Designing a nanobody against a Paenibacillus heme-binding protein

The binder covers a largely helical surface near the start of the target chain, where acidic and basic side chains lie among exposed leucines, and reaches over to neighbouring loops. The target is a heme-binding protein from Paenibacillus, possibly just one domain of it.

Target sequence: MELTRRQTETLDAIQLFIDRHGYAPSTRELGAELGISSTSTIHGLLMQLKKKGRISWEPAQSRTLRVVQHAG

Starting nanobody: QVQLQESGGGVVGPGGSLRLACAFSGRTSGINYEAWFRQTPGEERDFVAAITTSGRLKSYGDFVEGRFTITRDNAKNTVNLQMNFLKPEDTADYYCAATELLEYGGYLRYWGQGTQVTVSS

All structures and outcomes here come from a computer model's assessment of the interface, and none is measured. Numbering runs sequentially along each chain, without an antibody scheme.

At the start, the binder's CDR1 and CDR2 loops and part of its framework face the target's helical stretch from E9 to R20, while CDR3 also reaches target R54 and V67 to H70. Each variant is made from the best design so far and compared with it. Mutations are always in the binder.

Problem: What happens with A to G at position 50, Y to L at 104, G to V at 105 and R to K at 109?

Solution: The variant is a much poorer predicted binder, and the model cannot place it reliably. In CDR3, Y104 had rested against target H70, G105 had brushed the target's loops, and R109 had formed a salt bridge with target D19. In CDR2, A50 had grazed target L16. Valine may crowd a spot suited to glycine, but no single mutation can be blamed.

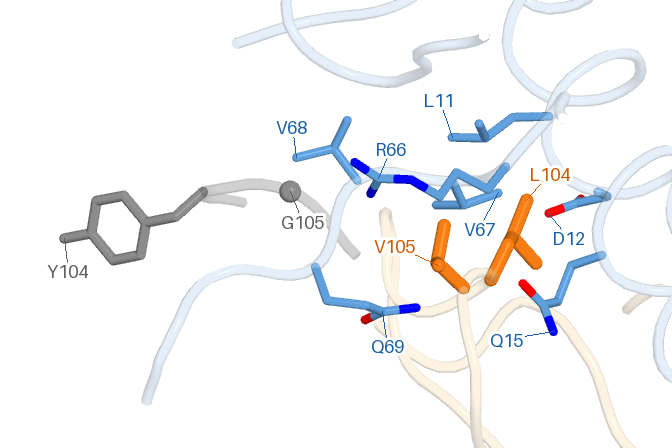
Y to L at 104 and G to V at 105 near target V67, V68 and Q69, with old side chains gray, new ones orange and target residues blue. Each close-up shows one of several predicted models, with close polar atoms joined by dashes; the discussion ignores those that don't recur across predictions.

Problem: How does Y to F at position 33, in CDR1, fare?

Solution: It is predicted to be strongly deleterious, leaving no dependable pose. Y33 lies against target Q15 and L16 and hydrogen bonds to D19. Phenylalanine lacks only the hydroxyl, so that bond appears important in this design.

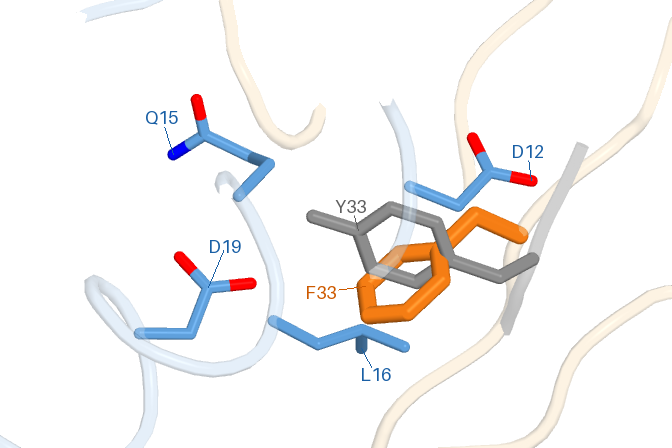
Y to F at 33, with target D12, Q15, L16 and D19.

Problem: What about R to Y at position 56, L to R at 101, E to D at 103 and G to S at 105?

Solution: This is a far poorer predicted binder, with no trustworthy placement. CDR2 gives up the arginine that paired with target E9, and CDR3 puts a charge where leucine met target L11. E103 had bonded to target R54 through its backbone, and G105 had made only glancing contact. Either of the first two mutations could plausibly be costly.

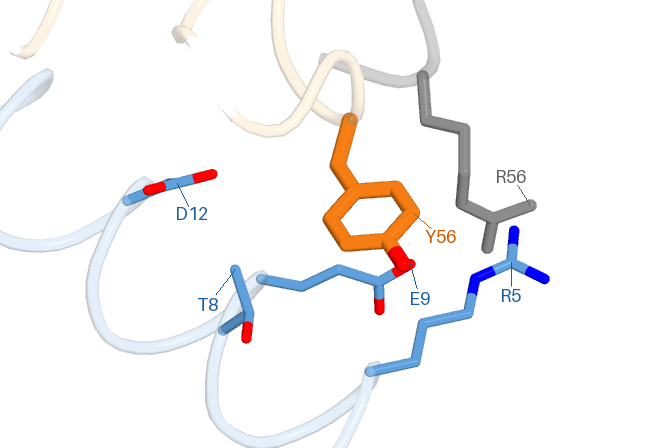
R to Y at 56, with target R5, T8, E9 and D12.

Problem: What does L to M at position 57, in CDR2, do?

Solution: The predicted effect is neutral. Leucine touches target A13, whereas methionine leans on E9. Nearby, binder T52 gains contact with target D12, while binder Y107 loses contact with L11. These shifts seem to cancel, and leucine stays.

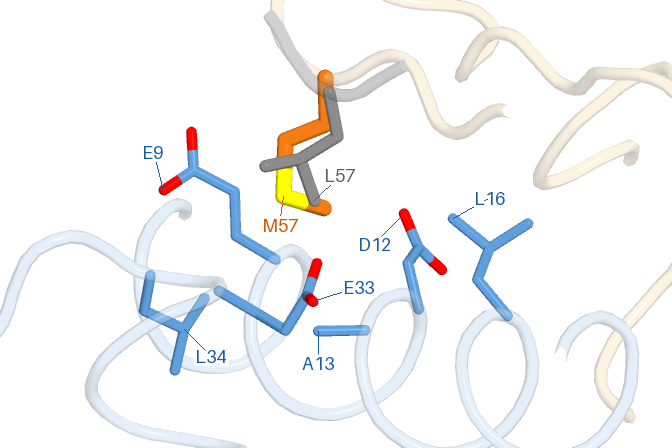
L to M at 57, with target E9, A13 and L34.

Problem: And E to M at position 103, in CDR3?

Solution: Predicted binding is essentially unchanged. The backbone hydrogen bond to target R54 gives way to a faint contact, suggesting that neither this bond nor the negative charge contributes much. The starting design remains the best so far.

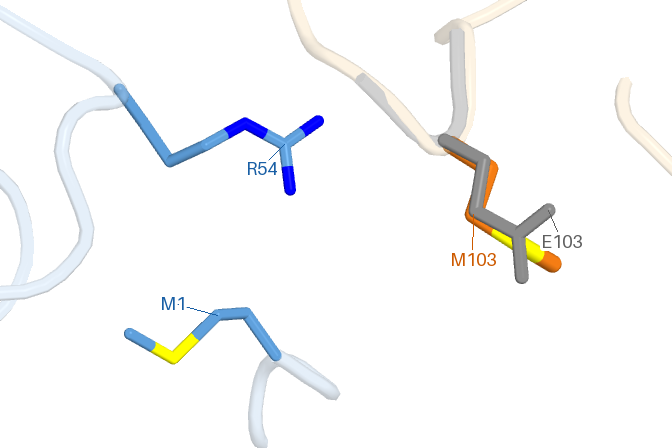
E to M at 103, with target M1 and R54.

Problem: What follows from Y to F at position 33, E to M at 34, S to Y at 54 and R to Y at 109?

Solution: The variant is a better predicted binder, and all four mutations are carried forward. F33 lies against target D12, Q15 and L16. In CDR2, Y54 reaches target R5 and T8, where serine had no lasting contact. Y109 replaces the salt bridge to target D19 with hydrogen bonds to Q15 and D19. Position 34 stays off the interface.

Why is F33 acceptable now? Perhaps Y109 supplies the hydroxyl for D19 that position 33 gives up, though this variant cannot apportion the credit.

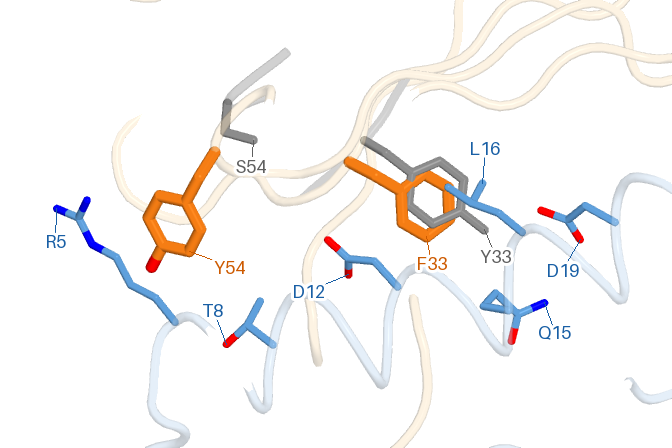
Y to F at 33 and S to Y at 54, with target R5, T8, D12, Q15, L16 and D19.

Problem: How do Y to T at position 54, L to K at 57, S to E at 59 and L to E at 101 fare?

Solution: Together they are predicted to be highly deleterious, and the pose becomes uncertain. The ring against target R5 and T8 is gone. Charges replace L57, now beside target E9 and L34, and L101, beside target L11 and R54. S59 had only skimmed target R20. Lost nonpolar contact is a likely explanation, and the variant is dropped.

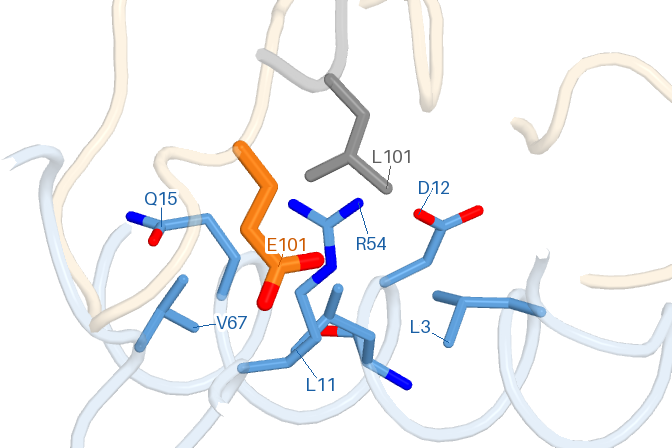
L to E at 101, with target L3, L11, R54 and V67.

Problem: What of A to S at position 50, Y to K at 54, S to E at 59 and L to Q at 102?

Solution: A much poorer predicted binder results, without a reliable pose. A50 had touched target L16, and L102 had bonded to target R54 through its backbone. Lysine at 54 may be repelled by target R5. Glutamate at 59 might seem suited to target R20, but any benefit is hidden in the combined result.

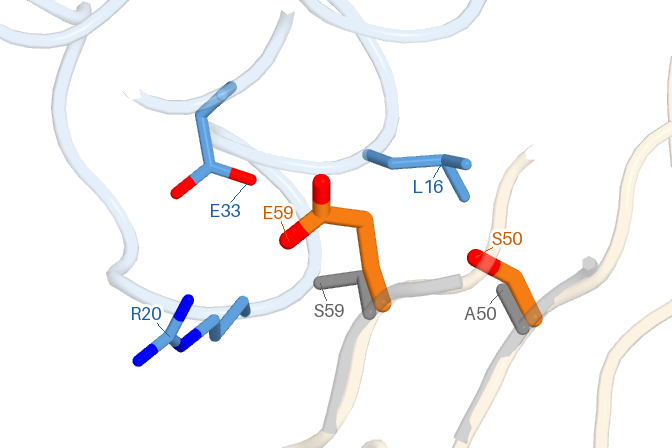
S to E at 59 and A to S at 50, with target L16, R20 and E33.

Problem: What does Y to F at position 109 do?

Solution: It is predicted to be severely deleterious, and no convincing complex forms. Phenylalanine cannot make tyrosine's hydrogen bonds to target Q15 and D19. With F33 also present, neither ring offers D19 a hydroxyl, which this aspartate seems to need.

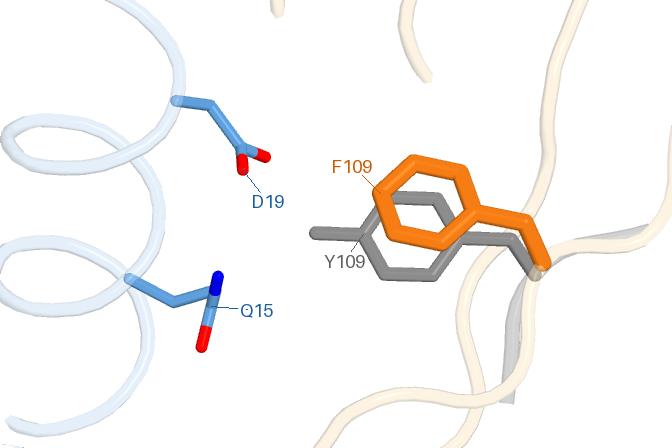
Y to F at 109, with target Q15 and D19.

Problem: How about T to R at position 52, in CDR2?

Solution: This makes a poorer predicted binder. Threonine simply rests on target D12, while arginine forms salt bridges with both E9 and D12. However, binder Y54 loses contact with target R5. The long side chain may disturb its neighbours, and burying charges can cost more than pairing them returns. Threonine stays.

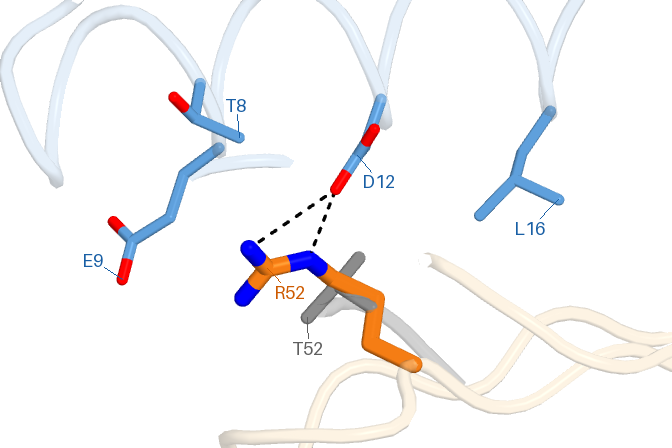
T to R at 52, with target T8, E9, D12 and L16.

Problem: What happens with F to G at position 33?

Solution: The variant is a far poorer predicted binder that the model cannot dock with confidence. The ring had covered target D12, Q15 and L16. Glycine probably leaves a hollow there and may loosen CDR1.

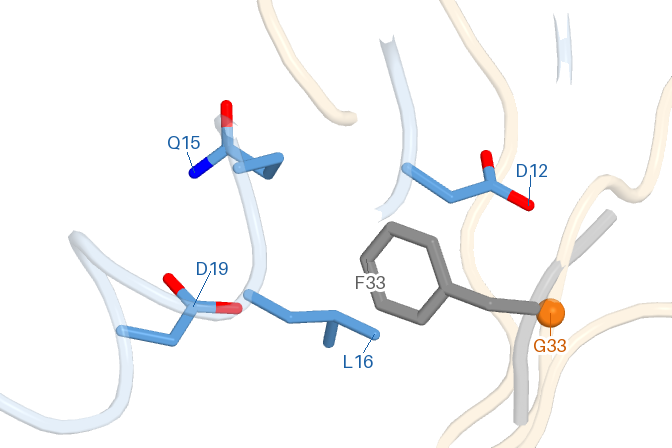
F to G at 33, with target D12, Q15, L16 and D19.

Problem: And L to W at position 101?

Solution: The mutation is predicted to be neutral, so leucine is kept. Tryptophan touches the same target residues, L11 and R54. CDR2 gains contacts with target E9, while framework F37 and F47 lose theirs with D19 and L102 loses its bond to R54. The site apparently accepts extra bulk without rewarding it.

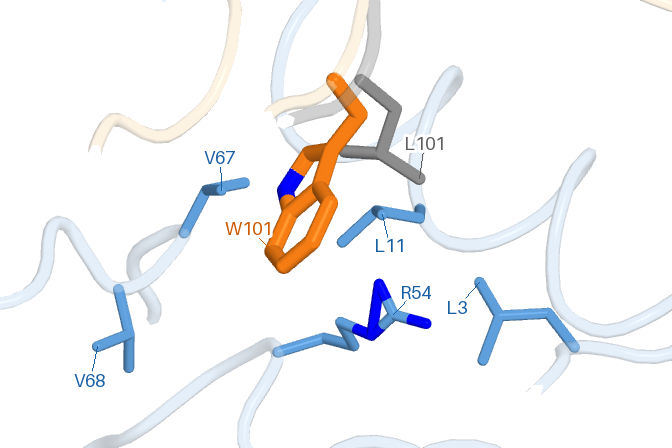
L to W at 101, with target L3, L11, R54 and V67.

Problem: What does Y to L at position 107, in CDR3, bring?

Solution: The predicted effect is strongly deleterious, with no settled pose. Y107 nestles against target L11, Q15 and V67 and hydrogen bonds to the side chain and backbone of D12. Leucine is hydrophobic too, but presumably lacks the reach and polar tip this site needs.

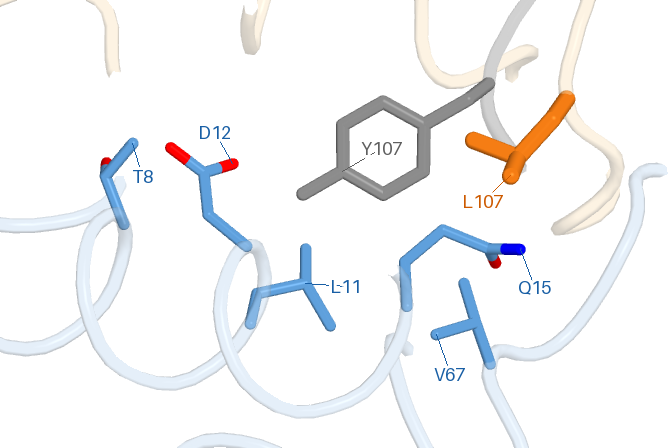
Y to L at 107, with target L11, D12, Q15 and V67.

Problem: What about F to Y at position 33?

Solution: Restoring tyrosine gives a poorer predicted binder. It regains the hydrogen bond to target D19 but loses contact with L16. With Y109 available to D19, another hydroxyl may not repay that loss. The preferred residue at 33 thus depends on the rest of the binder, and here F33 stays.

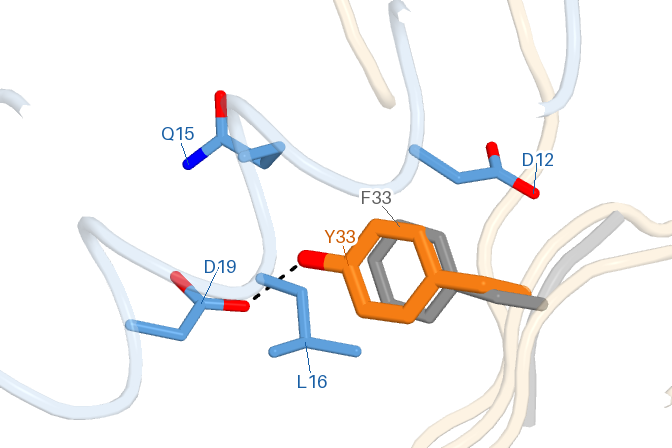
F to Y at 33, with target D12, Q15, L16 and D19.

Problem: How do Y to S at position 54, L to I at 102, E to A at 103 and Y to K at 109 fare?

Solution: The set is predicted to be very deleterious, and the binder's placement is unclear. It removes the ring against target R5 and T8 and the hydroxyl serving Q15 and D19, while altering L102 and E103 beside target R54. Losing Y109 may be explanation enough, given the result with phenylalanine there.

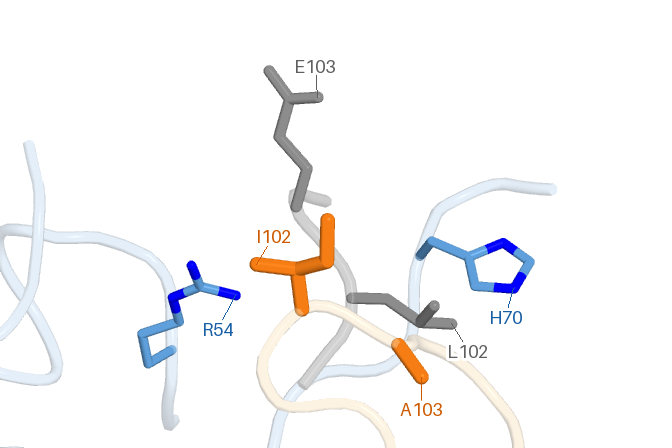
L to I at 102 and E to A at 103, with target R54 and H70.

Problem: What does G to R at position 30, in CDR1, do?

Solution: It is predicted to be beneficial and is kept. Neither residue touches the target consistently, and the only contact change is that binder Y109 loses its hydrogen bond to target Q15. The contacts do not explain the gain.

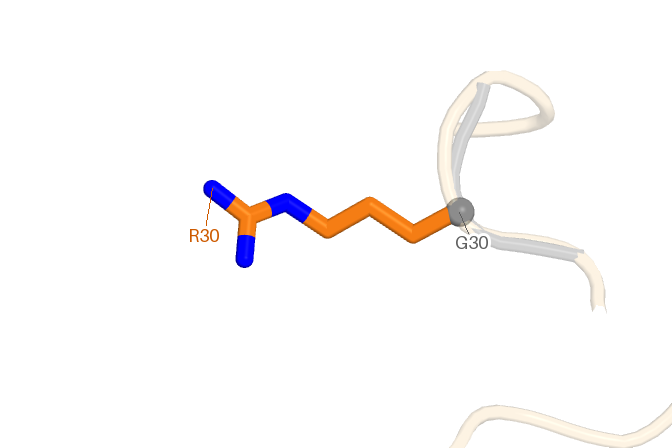
G to R at 30, with no target residue close enough to be drawn.

This variant is the best overall, a far better predicted binder than the start, with a confidently modelled interface. It carries R30, F33, M34, Y54 and Y109.

Final nanobody: QVQLQESGGGVVGPGGSLRLACAFSGRTSRINFMAWFRQTPGEERDFVAAITTYGRLKSYGDFVEGRFTITRDNAKNTVNLQMNFLKPEDTADYYCAATELLEYGGYLYYWGQGTQVTVSS

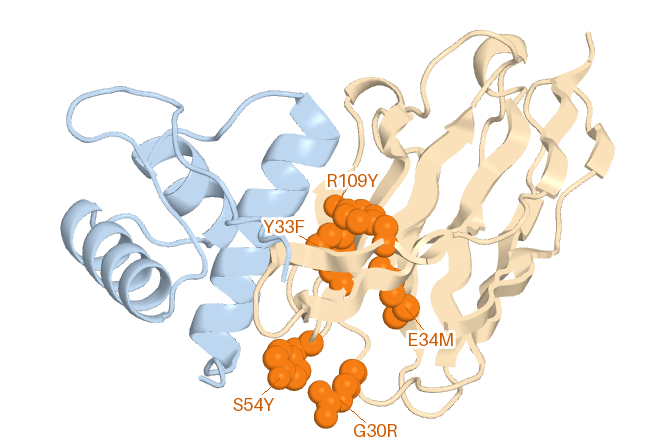
The whole final complex, with the target pale blue, the binder pale orange and side chains that differ from the start as orange spheres.

What does this target want from a binder? The predictions favor aromatic side chains along its helix: tyrosine at 107 for target L11, D12, Q15 and V67, tyrosine at 109 for target D19, and, alongside Y109, phenylalanine at 33 over target L16. The favored design also has Y54 against target R5 and T8, salt bridges from R56 to target E9 and D62 to target R20, and CDR3 backbone bonds to target R54 and V68, though none of these is tested alone.

Position 101 accepts leucine or tryptophan, and 57 and 103 tolerate methionine in the starting design. Arginine is favored at 30 for reasons that remain unclear. The predictions argue against replacing the rings at 33 or 107 with smaller side chains, putting arginine at 52, or leaving target D19 without a tyrosine hydroxyl.